# A minibinder interface on a bacterial transcription initiation protein

The binder covers a mixed surface on its target, a bacterial transcription initiation protein: glycine-rich strands, adjoining helices with nonpolar and acidic side chains, and loops that offer backbone hydrogen bonds. All structures and outcomes here are computed predictions, and real binding may differ.

Target sequence: MTKYLISFPSAAMQVPANEMEAVSEDSHAAIRQAKEAGVYVFGGGIDESVPPVLVSADGTTAQGGYPWAPPINGGFAVFEVPTREEAIAWAARLARACRCDQELRVFGFDPES

Starting binder, 63 residues: MILTYEEAKKEIKDLVKDHGLNSFMYYILFQQLAKQIKKAKTKEEREEASKAFLKILEKAKKQ

This is the structural model for those sequences.
């Protein structure tokens, strides 16, 4: 069993307003199916109304993320499946449901996680 | 029936406060539609985005 990150940035979703209800139904159905199959770990959308901060070791904050890195936004989900082929299949289901390509990344194994 | 961007943001905040967001997709969808409301160039575009927002919001409140 290996954990995978399936994500897309906000700009990748280019759905007209009159199609958005269908996207809502399809995407919620895909997540429900993943939960029923026991492969869904967690997921969420980044709240863009709350600006990111950099937090230092002493707890002080600076507004914004690292300026040299692309902003992090959009949707993120963690799935746990036996094979990369299964992870690709779930990512494809999400791509169809969300109407945009999904980025697939693999987490390295860490027994302390 | 036609929302301003500020009204859409308030609805998202109130939904989270009152009901929580039980699915990660609702937050993504509401933020996308709020941006469409903000960018709308015509009354028709704003009304279409507002209608979709309110339909999805109604479903989210019933969970």

Binder F24 and I28 lie over the target's strands, while binder M25, L29, L33 and I56 meet its helices. Each round mutates the current lead, the best binder so far.

## Helix 2 and its neighbours

Round 1 tests Y26F in helix 2, and the predicted effect is neutral. Either ring rests against target H28, suggesting that the hydroxyl adds little. Y26 stays.

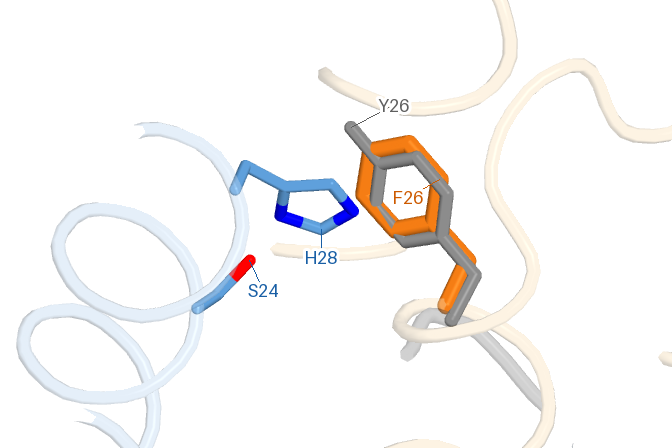
Y26F beside target S24 and H28, with the old side chain gray, the new one orange and target residues blue. Throughout, dashed lines are the polar contacts of just the one model drawn; the text counts only contacts that most of the models share.

Round 2 combines Y27R, Q32M, L33I and K55R, which are predicted to destabilize the complex. Binder R27 forms a salt bridge with target D47 but leaves target I46. Methionine cannot keep the hydrogen bond from binder Q32 to the target S10 backbone, and binder I33 loses target A17. These losses may outweigh the new packing of binder R55 against target E21, though no mutation is isolated.

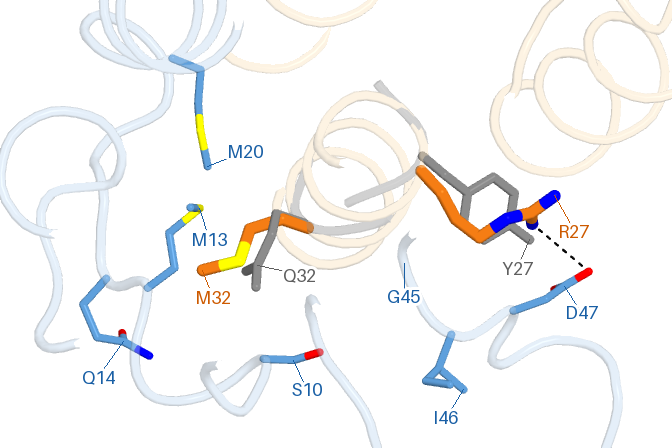
Y27R and Q32M with target S10, M13, M20, I46 and D47.

In round 3, K39N leaves predicted stability about the same and is not kept. Neither side chain makes a lasting target contact from this part of helix 2.

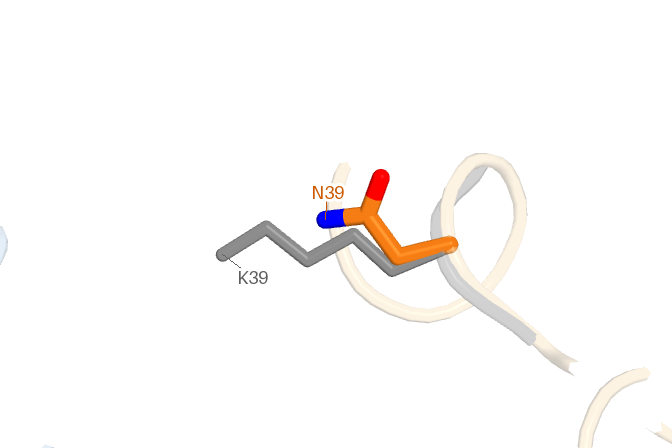
K39N, with no target residue near enough to draw.

## The face around target A17 and M20

Round 4 introduces L33K, with a strongly negative predicted effect. The leucine lies against target A17 and M20, whereas the variant cannot be placed reliably. A likely cause is the cost of burying a charge on this nonpolar patch.

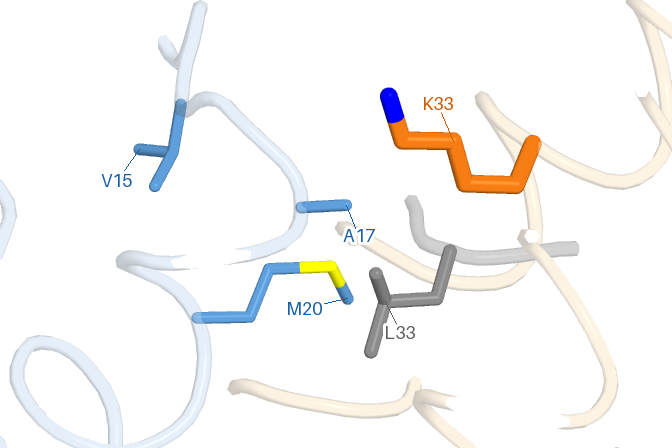
L33K near target V15, A17 and M20.

A49D, in round 5, is predicted to destabilize the complex. The helix 3 alanine only grazes target A17, and the variant's binding mode is uncertain. A larger, charged group may be hard to accommodate there.

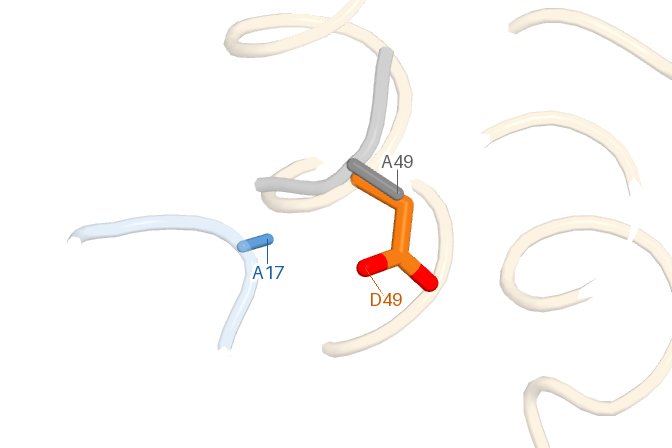
A49D beside target A17.

Round 6 makes M25Q, L29G, Q32V and I56G, and the predicted effect is strongly negative. No dependable arrangement emerges. The glycines remove side chains that cover target M20 and S24, and may loosen the binder's helices. Glutamine adds polarity near target C98, and valine's side chain cannot hydrogen bond to target S10. Any of these could contribute.

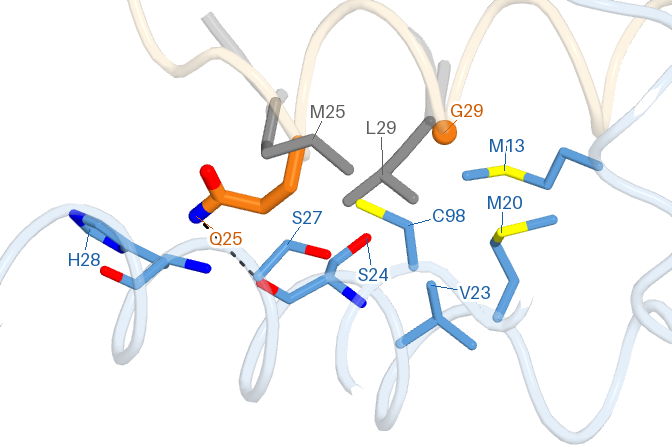
M25Q and L29G with target M20, S24, S27, H28 and C98.

Round 7 tests L29I, which is predicted to stabilize the complex. Both isomers touch target M20 and S24 from helix 2, while binder K55 gains a salt bridge to target E21. Branching nearer the backbone may fit better, though the unchanged partners at this position do not explain the gain. I29 enters the current lead.

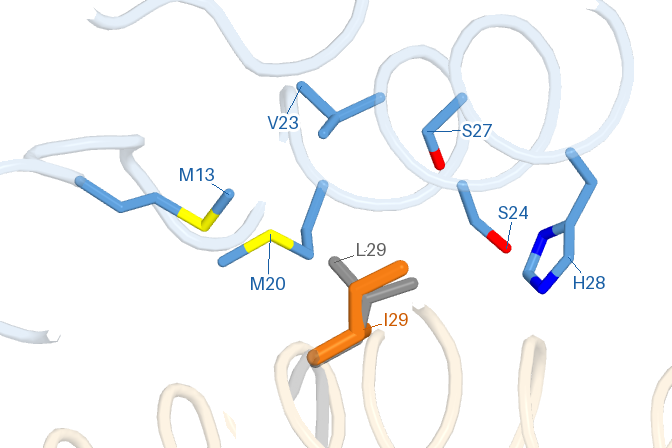
L29I among target M13, M20, V23 and S24.

## The loop and first turn of helix 2

In round 8, S23H, F24L, Q32M and I56Y together have a strongly negative predicted effect. The variant's position on the target is unresolved. In the current lead, binder S23 hydrogen bonds to target H28, and binder F24 covers target I31, G43, G44, G75 and A77. Glycines leave room for a flat ring against the strands, which leucine may fill poorly, but the other mutations could matter as much.

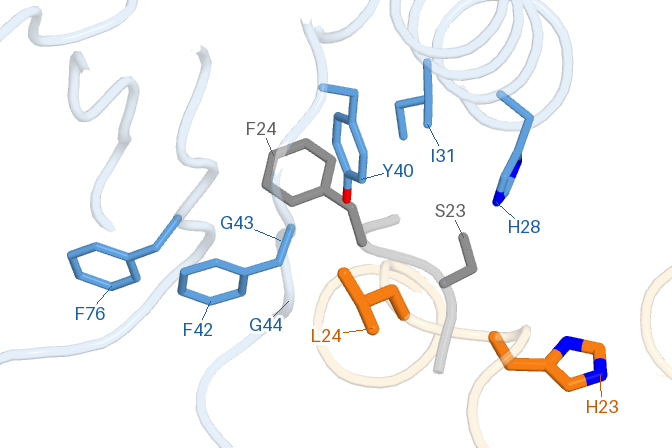
F24L and S23H, laid onto the earlier design's pose, near target H28, I31, G43 and G44.

Round 9 makes M25A, and the predicted effect is negative. Alanine still touches target S27 and H28 but cannot reach target I31 and C98. New contacts from binder F24 to target F8 and from binder I29 to target V23 apparently do not compensate in this background.

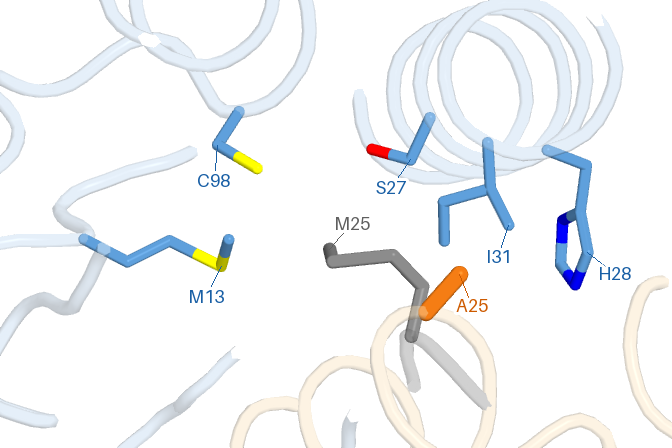
M25A with target S27, H28, I31 and C98.

For I28P, in round 10, the predicted effect is neutral. Proline keeps target F8 and G45 but gives up target M13, G74 and G75. Among other shifts, binder F24 gains target F8 and L94, and binder Q32 loses its hydrogen bond. Proline is often tolerated near a helix's start, and the gains and losses may cancel. The current lead retains I28.

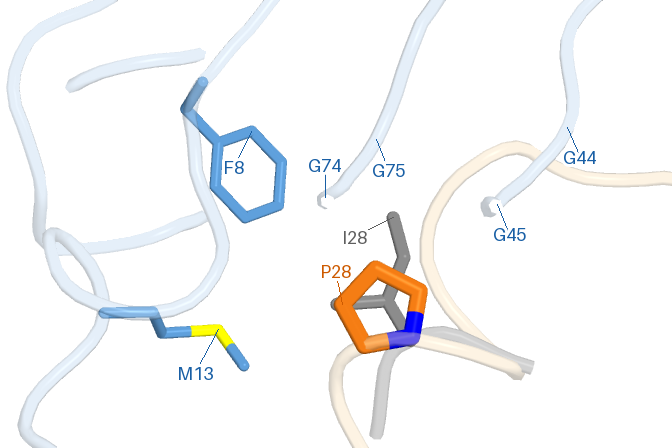
I28P over target F8, M13, G45, G74 and G75.

## The strands and flanking loops

Round 11 combines F24Y, Y27N, Q36L and A49L, a set predicted to destabilize the complex greatly. Binder Y24 remains on the strands, and binder L49 meets target A17. However, binder N27 trades target I46 and D47 for target G45, and binder L36 loses glutamine's hydrogen bonds to the backbone of target V15 and A17. Those lost bonds or a buried tyrosine hydroxyl are plausible causes.

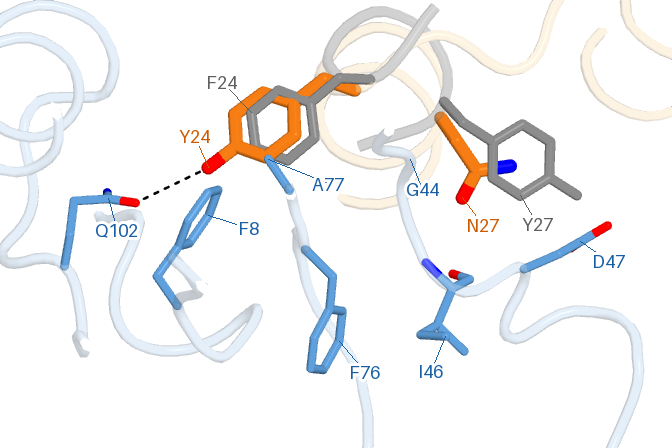
F24Y and Y27N with target F8, I46, D47, F76 and A77.

Round 12 applies F24Y, M25F, Q36N and E48N, with a strongly negative predicted effect. The modelled complex is too uncertain to assign contacts. Bulkier residues may crowd the region around target I31, and asparagine may fall short of the backbone that binder Q36 reaches. As in round 11, binder positions 24 and 36 change together, so their effects cannot be separated.

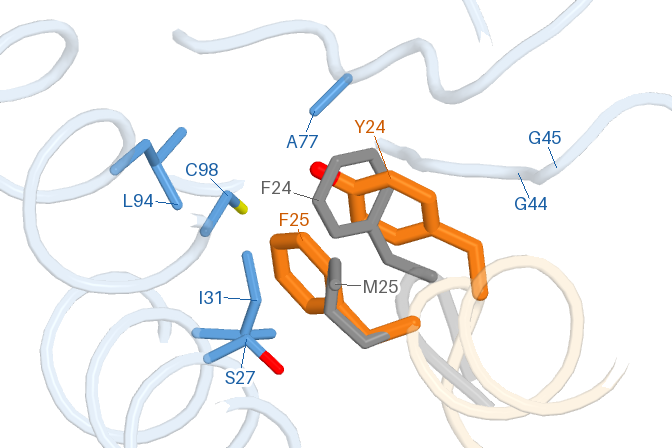
F24Y and M25F near target S27, I31, A77, L94 and C98.

Round 13 tests Y27L, and the predicted effect is positive. Leucine stays against target D47 in a loop, while giving up tyrosine's hydrogen bond to it and the contact with target I46. That bond appears dispensable, but the contacts do not account for the improvement. L27 joins I29 in the current lead.

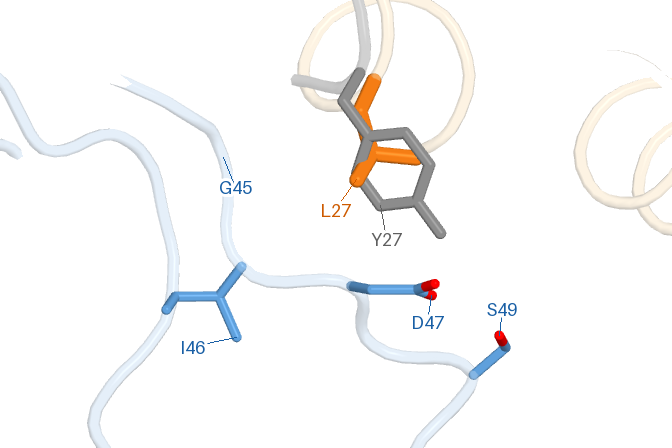
Y27L beside target G45, I46, D47 and S49.

## Helix 3 and the acidic edge

Q36E, E48G, K55R and I56M, in round 14, are predicted to destabilize the complex greatly. Binder R55 preserves the salt bridge to target E21, but binder M56 loses target M20 and binder G48 loses target N18. Binder E36 no longer hydrogen bonds to target V15 or A17, plausibly because glutamate lacks the amide donor. Every variant replacing Q36 fares much worse, although always with other mutations present.

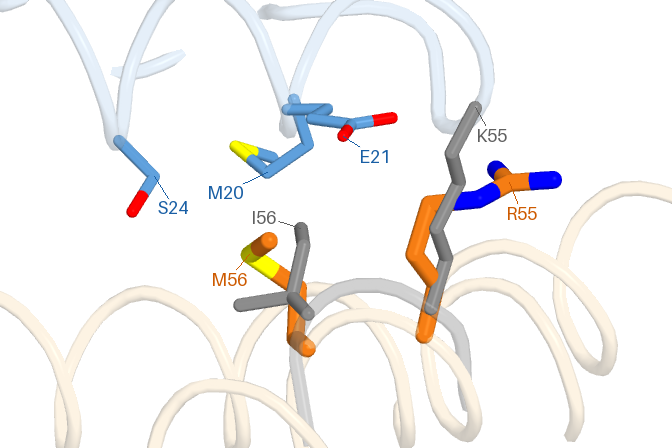
I56M and K55R against target M20, E21 and S24.

## Around target F8 and H28, and the periphery

Round 15 combines M25A, Y26D, I28P and Q32N, which are predicted to stabilize the complex. Binder A25 retains only target F8, and binder P28 sits on target F8, G45 and G74. Binder D26 adds a hydrogen bond to target H28, where tyrosine only packs. Binder N32 bonds to the backbone of target M13 instead of S10 and touches target M20. Nearby, binder S23 moves its hydrogen bond to target S27, and binder F24 reaches target L94.

All four mutations enter the current lead. Alone on an earlier lead, M25A is unfavorable and I28P neutral, so context appears to matter. Smaller side chains may let this segment settle into new hydrogen bonds, but no single mutation can take the credit.

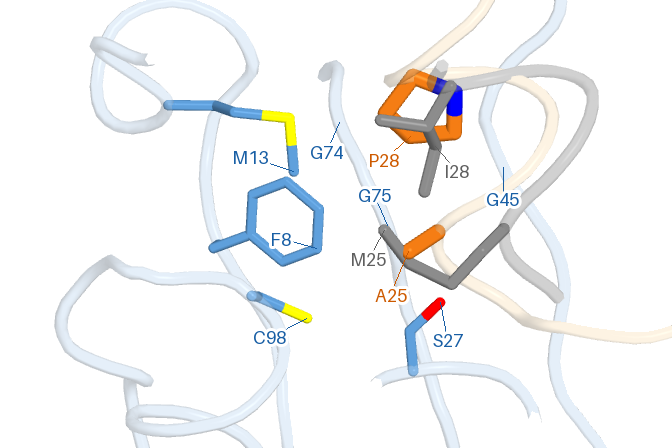
I28P and M25A with target F8, S27, G45, G74 and C98.

Round 16 makes N22G in the binder's loop, with no appreciable predicted effect. Both residues merely skim target H28, I31 and K35. A new hydrogen bond from the binder L21 backbone to target H28 brings no evident benefit, and N22 stays.

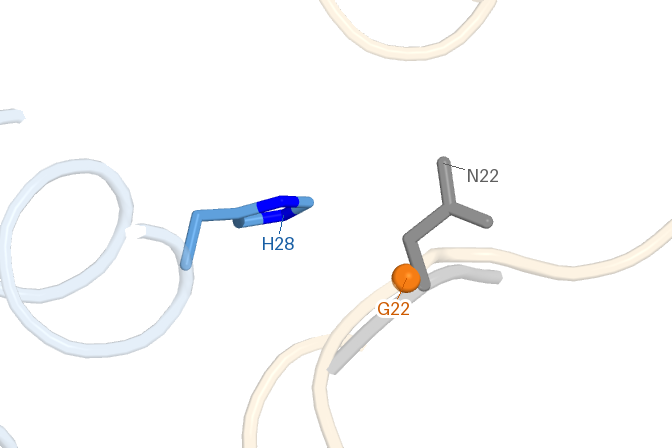
N22G near target H28.

In round 17, R46Q is predicted to leave stability essentially unchanged. Neither residue engages the target consistently from this helix 3 position, and R46 is retained.

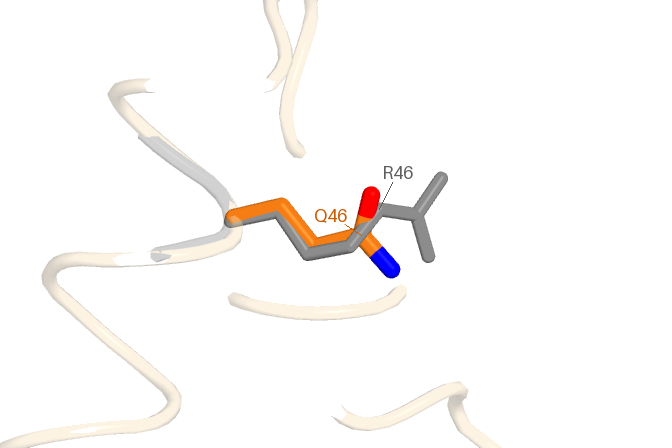
R46Q, with no target residue close enough to show.

## The interface as a whole

The best design is the round 15 lead, carrying M25A, Y26D, Y27L, I28P, L29I and Q32N. Relative to the start, the predicted effect is strongly positive, and the interface is modelled with confidence.

Final binder: MILTYEEAKKEIKDLVKDHGLNSFADLPIFQNLAKQIKKAKTKEEREEASKAFLKILEKAKKQ

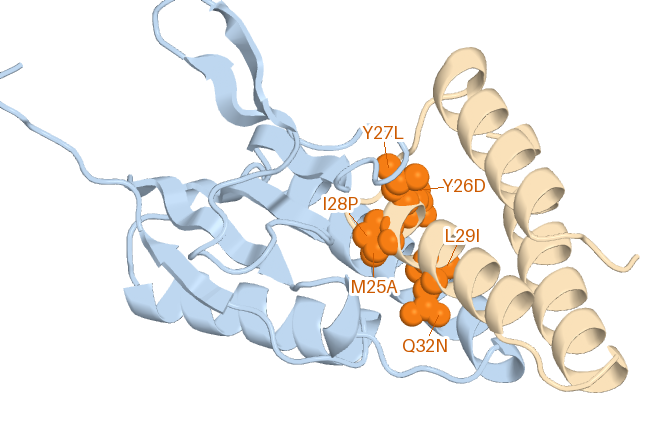
The final complex, with the target pale blue, the binder pale orange and side chains that differ from the start as orange spheres.

The predictions favor a nonpolar centre, with binder F24 over the glycine-rich strands and aliphatic binder I29, L33 and I56 around target M20. Leucine is preferred to tyrosine at binder position 27, while compact binder A25, D26 and P28 are favored as a set with N32. Around this centre, the best model keeps amides at binder positions 31, 32 and 36 to bond with target loop backbone. It also pairs binder K35 with target E48, and binder K55 and K59 with the acidic edge at target E21 and E25.

The predictions disfavor lysine at binder position 33 and aspartate at 49, both near target A17, as well as shortening binder M25 on its own. With less certainty, because the mutations come in groups, they also argue against replacing binder F24 or Q36 and against glycine at 29 and 56. The peripheral substitutions at binder positions 22, 39 and 46 offer no predicted gain.